# Shaping a minibinder against a Vibrio antitoxin domain

Target, from a Vibrio antitoxin Xre/MbcA/ParS-like toxin-binding domain-containing protein: MCRKQVILSSWGASDRHVRVITVKVDLGDLEHIRDMLMVVFDNPSNQSGFMRKANYNAPFYSQTPLDYLTDNPDKAMLIAQHIRALAVPW

Starting binder, 89 residues: MTYEEARELLVKMLGKKAAREILSEAKEKYLNAIADGKPEKEIVKILVKTIKKEAKKRGINPNGLYGKNYSEEDLKRAVKAIVEYILAA

The two are predicted to dock like this:
Amino acid sequence: MCRKQVILSSWGASDRHVRVITVKVDLGDLEHIRDMLMVVFDNPSNQSGFMRKANYNAPFYSQTPLDYLTDNPDKAMLIAQHIRALAVPW
Amino acid sequence: MTYEEARELLVKMLGKKAAREILSEAKEKYLNAIADGKPEKEIVKILVKTIKKEAKKRGINPNGLYGKNYSEEDLKRAVKAIVEYILAA
């Protein structure tokens, strides 16, 4: 598996996600999303769960983040920025 | 109300030491709910329930939590303001 496929597999990506995202999204952008997931969530289950579960908040509006990225490959860095923002101190 | 105002209100309602501990517990529940993709309204309900539960464990009963100057509605408003701030960012 290539490096992009390893990352996507860790998030539970479908065959469709892998085919589209590996073509349209740069490795560096996927690595940035992965890095922000690790900043926000200590638990790998929450890291993968975030990417593969339906998210009812902006910008996903009931899409999974994987589906959103597949439909909006140019938004990868915006996804990373959104994830990072979730780590606001409580 | 602003994020800072909401944080300050929670500290006033709970006390500084208890607020630090209780908000740490609330953060864990928040992160699990975020990872599950739950909508804003559900996240707020989970956090209000968690804060009330943790306060009770520490002997901060409902009358002490709300006192003369605070209500359960103030707690809900503060939590809502924090969650809205995070999700709008």

The binder begins with several side chains gathered around the target's terminal W90, near target L86 and V88. Binder helix 2 also runs past target F41, N46 and F50, and the following loop meets target Y56 and N57. Structures and outcomes alike are computed views of the interface, not laboratory measurements.

Each mutant is built on, and compared with, the best design so far, called the incumbent. Residues belong to the binder unless marked as the target's.

## Helix 2 beside target F41

Q: What does L31->H do?

A: Predicted affinity decreases. Leucine rests against target F41, whereas histidine only grazes target V40, F41 and N46, and the backbone of E40 loses its hydrogen bond to target N57. The more polar ring seems a poor partner for this greasy patch. L31 stays.

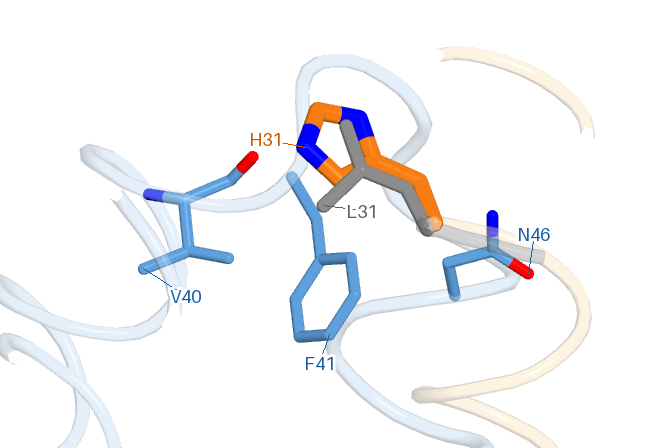
L31->H near target V40, F41 and N46, with the old side chain gray, the new one orange and target residues blue. Here and below, any dashes link polar atoms that lie close in one sampled model; the discussion ignores those that don't recur across predictions.

Q: How does A35->L fare?

A: Predicted affinity decreases sharply. Alanine nestles against target F41 and N46 while its backbone hydrogen-bonds to that of target F50. With leucine, no reliable binding arrangement emerges, probably because so close an approach leaves no room for a branched side chain. A35 is retained.

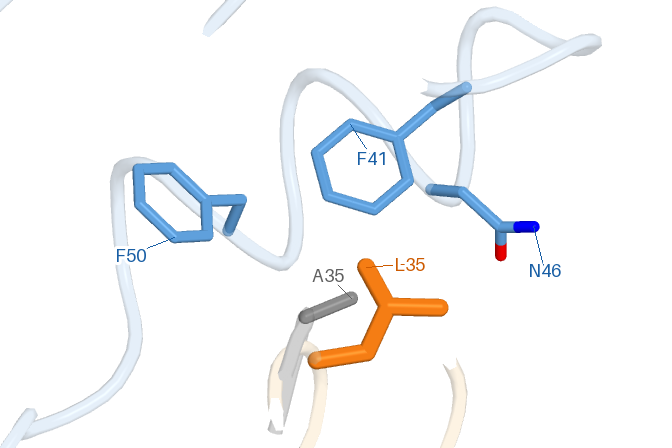
A35->L beside target F41, N46 and F50.

## Around the target's C-terminus

Q: What comes of L47->V/A89->F?

A: Predicted affinity increases, and this mutant becomes the incumbent. Valine in helix 3 touches target W90 as leucine did. At the binder's tip, phenylalanine lies against target A85, which alanine scarcely reached, and its backbone hydrogen-bonds to target H82.

K27 gains contact and a hydrogen bond with target A87, and L31 reaches target L86. Meanwhile I34 leaves target F41, and G37 and K38 lose their bonds to target Y56 and N57. Better nonpolar coverage may outweigh those losses, but neither mutation can take the credit alone.

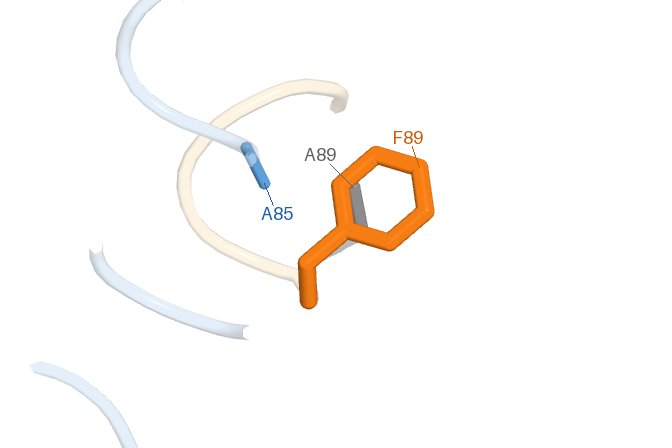
A89->F next to target A85.

Q: And R7->W/F89->Y?

A: The pair decreases predicted affinity and is dropped. Tryptophan in helix 1 still meets target W90 but loses arginine's hydrogen bond to its backbone. Tyrosine makes no lasting target contact, and K27 lets go of target A87. Some new contacts form, including Y3 with target P89, but apparently do not compensate. Either mutation could be responsible.

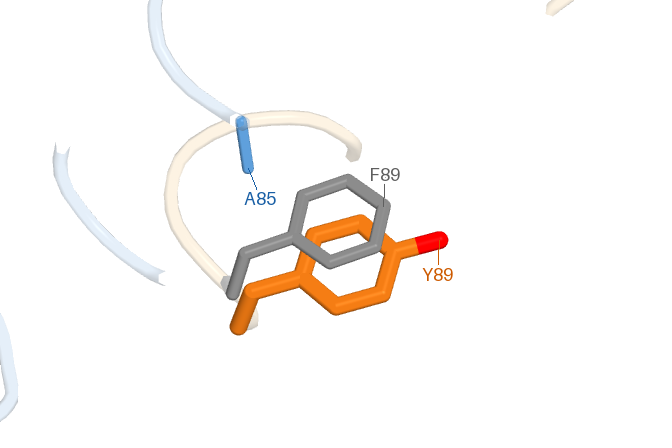
F89->Y shown with target A85.

## Along helix 2

Q: What happens with A35->G?

A: There is a decrease in predicted affinity, so alanine remains. Glycine only brushes target F41, N46, F50 and K53. G37 and K38 recover their hydrogen bonds, but I34 loses target F50 and F89 its bond to target H82. Given the leucine result, a methyl group looks about the size this space takes, and alanine also supports a helix better than glycine.

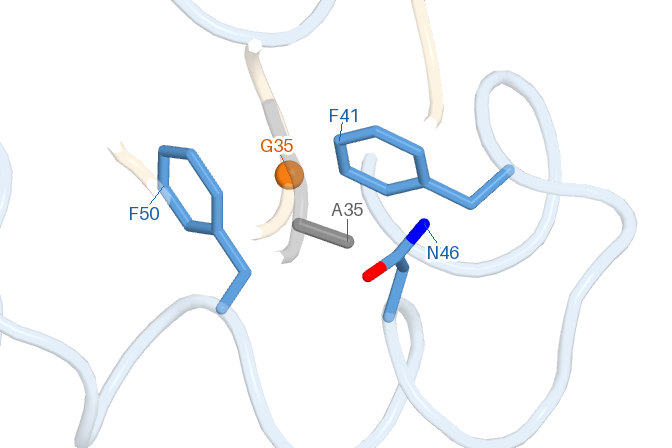
A35->G alongside target F41, N46 and F50.

Q: What is the effect of L23->E?

A: A large decrease in predicted affinity rules it out. Glutamate preserves leucine's contact with target W90 and adds a hydrogen bond to its backbone. However, K27 and V83 come away from that tryptophan, and Y3 from target V88. Placing a charge in this largely nonpolar cluster probably costs more than the bond repays.

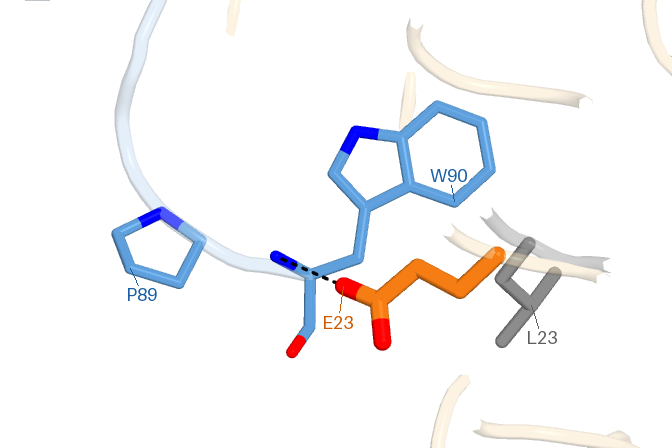
L23->E beside target P89 and W90.

Q: Where does K27->P lead?

A: Predicted affinity decreases greatly, and lysine stays. It lies against target A87 and W90 and hydrogen-bonds to the backbone of the former. Proline keeps no stable contact, and the binder docks differently. Lacking a backbone NH, proline may also distort helix 2.

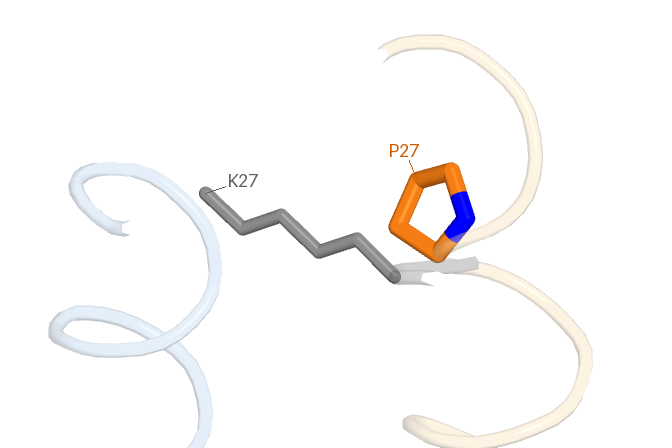
K27->P, with the old binder laid onto the new pose and no target residue close enough to draw.

Q: What about I34->A?

A: Predicted affinity increases greatly, giving a new incumbent. Isoleucine touches target F50 and L86, and alanine keeps only the latter. Just beyond it, the backbones of G37, K38 and E40 gain hydrogen bonds to target Y56 and N57. The likely explanation is that removing bulk lets this stretch settle against the target's loop.

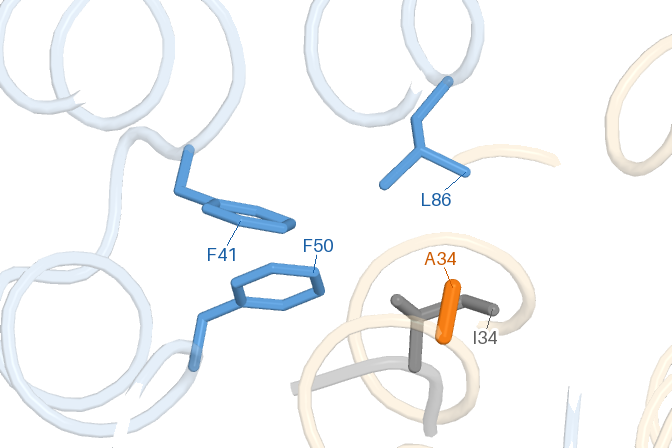
I34->A among target F41, F50 and L86.

## Helices 3 and 4 and the binder's tip

Q: What follows from E40->H/V47->L?

A: The result is a steep decrease in predicted affinity, and neither mutation is kept. Histidine preserves the backbone bond to target N57, and leucine still touches target W90. Yet K27 loses its hold on target A87, and V83 on target W90. Restoring the larger leucine might crowd that cluster, though histidine's share cannot be separated out.

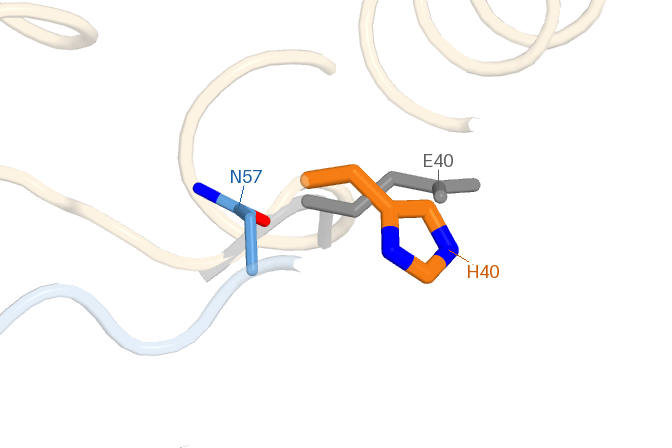
E40->H near target N57.

Q: How does F89->M compare?

A: Predicted affinity is essentially unchanged, so F89 stays. Methionine covers target A85 and reaches target V88, while Y85 loses its contact there. The backbone bond to target H82 also disappears. This looks like an even trade, suggesting that a sizeable nonpolar side chain serves here without needing a ring.

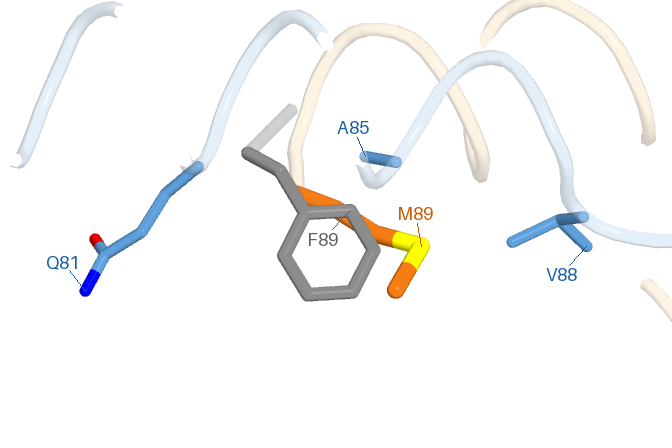
F89->M with target Q81, A85 and V88.

Q: What does N32->A/I82->L bring?

A: It decreases predicted affinity heavily and is discarded. N32 in helix 2 had hydrogen-bonded to target N46, and I82 in helix 4 had leaned on target W90, but the mutant finds no dependable placement. Alanine cannot make that side-chain bond, and leucine branches differently from isoleucine. Either change, or both, could explain the result.

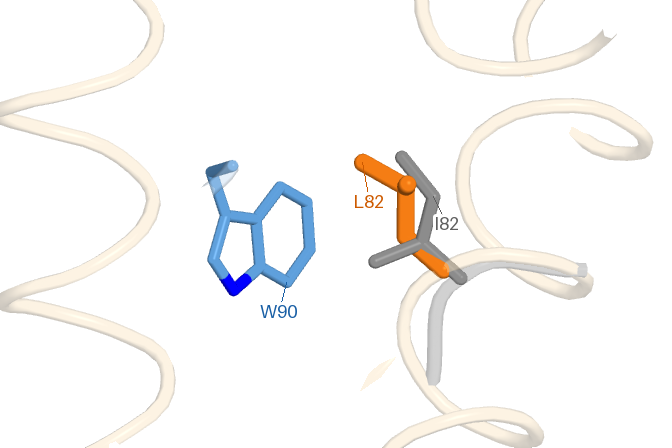
I82->L near target W90, with the mutant laid onto the earlier design's pose.

## Facing target L86, W90 and the N57 loop

Q: How does Y30->R turn out?

A: Predicted affinity decreases by a wide margin, so tyrosine is retained. Its ring sits against target L86 and W90. Arginine instead hydrogen-bonds to the backbone of target L86 and touches target V88. Neighbours rearrange, with Y3 moving onto target W90 and R7 no longer resting on it. New hydrogen bonds from L23 and Y85 apparently cannot make up for replacing the ring with a charge.

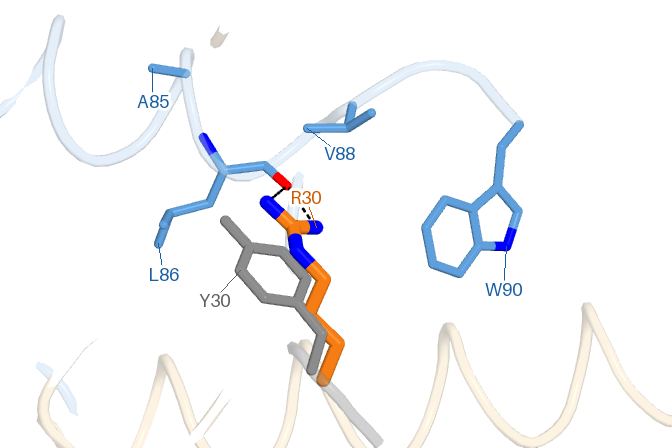
Y30->R amid target A85, L86, V88 and W90.

Q: What does E40->I change?

A: Predicted affinity holds about level, and the incumbent stands. The backbone hydrogen bond to target N57 gives way to a glancing touch. That particular bond, and glutamate's charge, therefore seem dispensable.

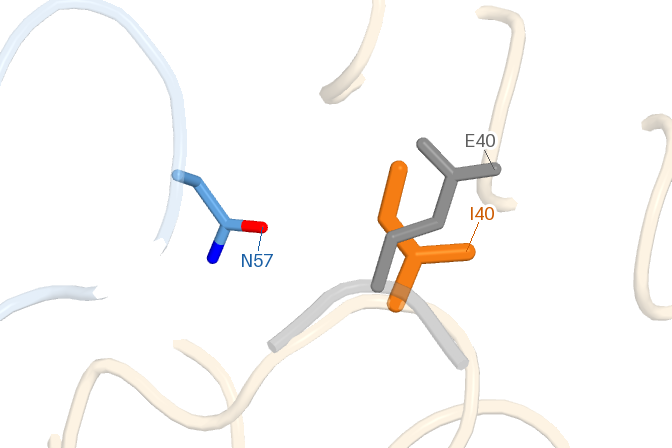
E40->I beside target N57.

Q: What is the outcome of Y30->F?

A: Predicted affinity increases, and the mutation is carried forward. Phenylalanine meets target L86 and W90 just as tyrosine does, so the contacts alone do not explain the gain. Tyrosine's hydroxyl has no hydrogen bond to the target in the design it replaces, and removing it may avoid burying an unpaired polar group. The arginine result fits the same preference for a nonpolar ring.

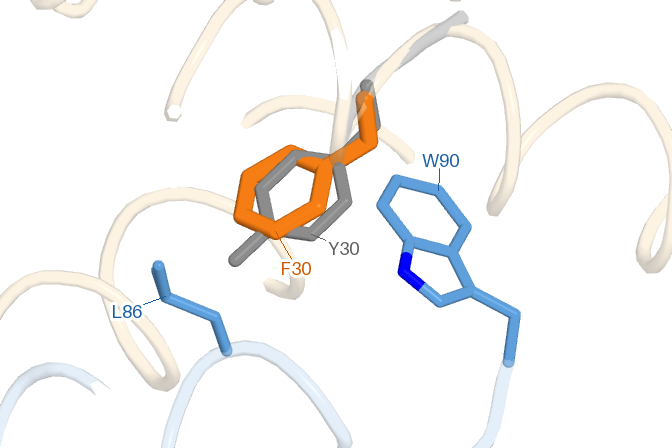
Y30->F against target L86 and W90.

Q: What happens with G37->F/V83->Y?

A: A large decrease in predicted affinity leaves the incumbent in place. G37 had shared a backbone hydrogen bond with target Y56, and V83 had touched target W90, but the mutant has no credible docked position. Both mutations add bulk at close quarters, and the loop may need glycine's flexibility. Their individual effects remain unknown.

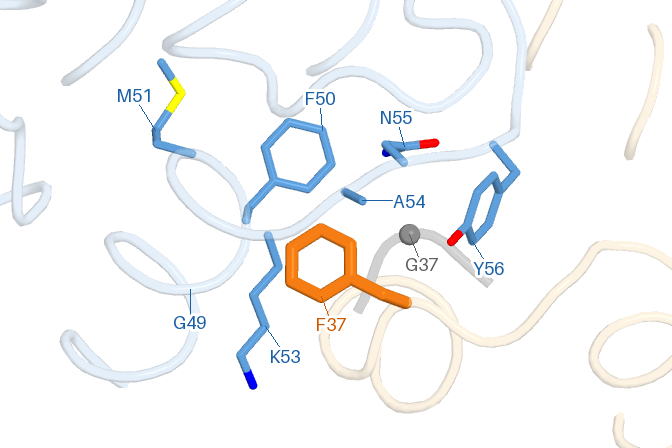
G37->F near target F50, K53, N55 and Y56.

Q: And V47->P?

A: Predicted affinity stays much the same, and valine is kept. Proline maintains the contact with target W90, which A26 and V79 now also reach, while R7 loses its hydrogen bond there. Although proline often disrupts helices, its compact nonpolar ring appears acceptable at this spot.

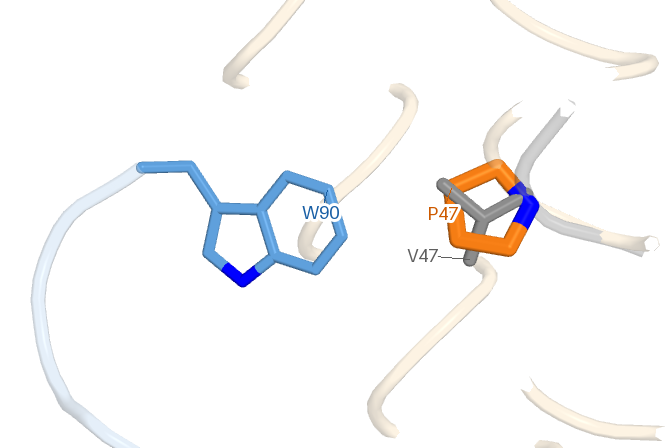
V47->P next to target W90.

## The resulting interface

The best design carries Y30->F/I34->A/L47->V/A89->F. Its predicted affinity is far higher than that of the starting binder, and its interface is modelled with confidence.

Final sequence: MTYEEARELLVKMLGKKAAREILSEAKEKFLNAAADGKPEKEIVKIVVKTIKKEAKKRGINPNGLYGKNYSEEDLKRAVKAIVEYILAF

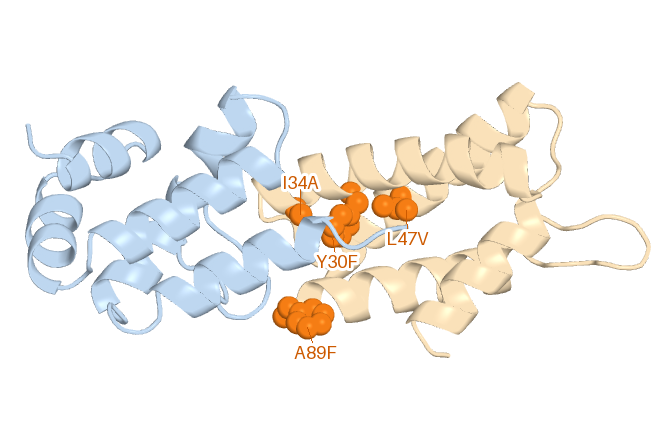
The whole final complex, with the target pale blue, the binder pale orange and side chains that differ from the start as orange spheres.

## What this target wants

The predictions favor a largely nonpolar enclosure for target W90, formed by L23, F30, V47, I82, V83, I86 and the hydrocarbon parts of R7 and K27. Position 30 does best as phenylalanine, while compact valine or proline serves at 47. Y3, R7 and K27 add hydrogen bonds to the backbone of the target's tail. At position 89, phenylalanine or methionine covers target A85.

Toward target F41 and L86, the predictions favor leucine at 31 and alanine at both 34 and 35. These small residues appear to let the backbone of G37 and K38 reach target Y56 and N57. N32 bonds to target N46 and D36 forms a salt bridge with target K53, though neither is tested alone.

The computed results argue against glutamate at 23, arginine at 30, histidine at 31, proline at 27, bulk at 34 or 35, and glycine at 35. They also caution against accepting an extra hydrogen bond at the expense of close packing around target W90.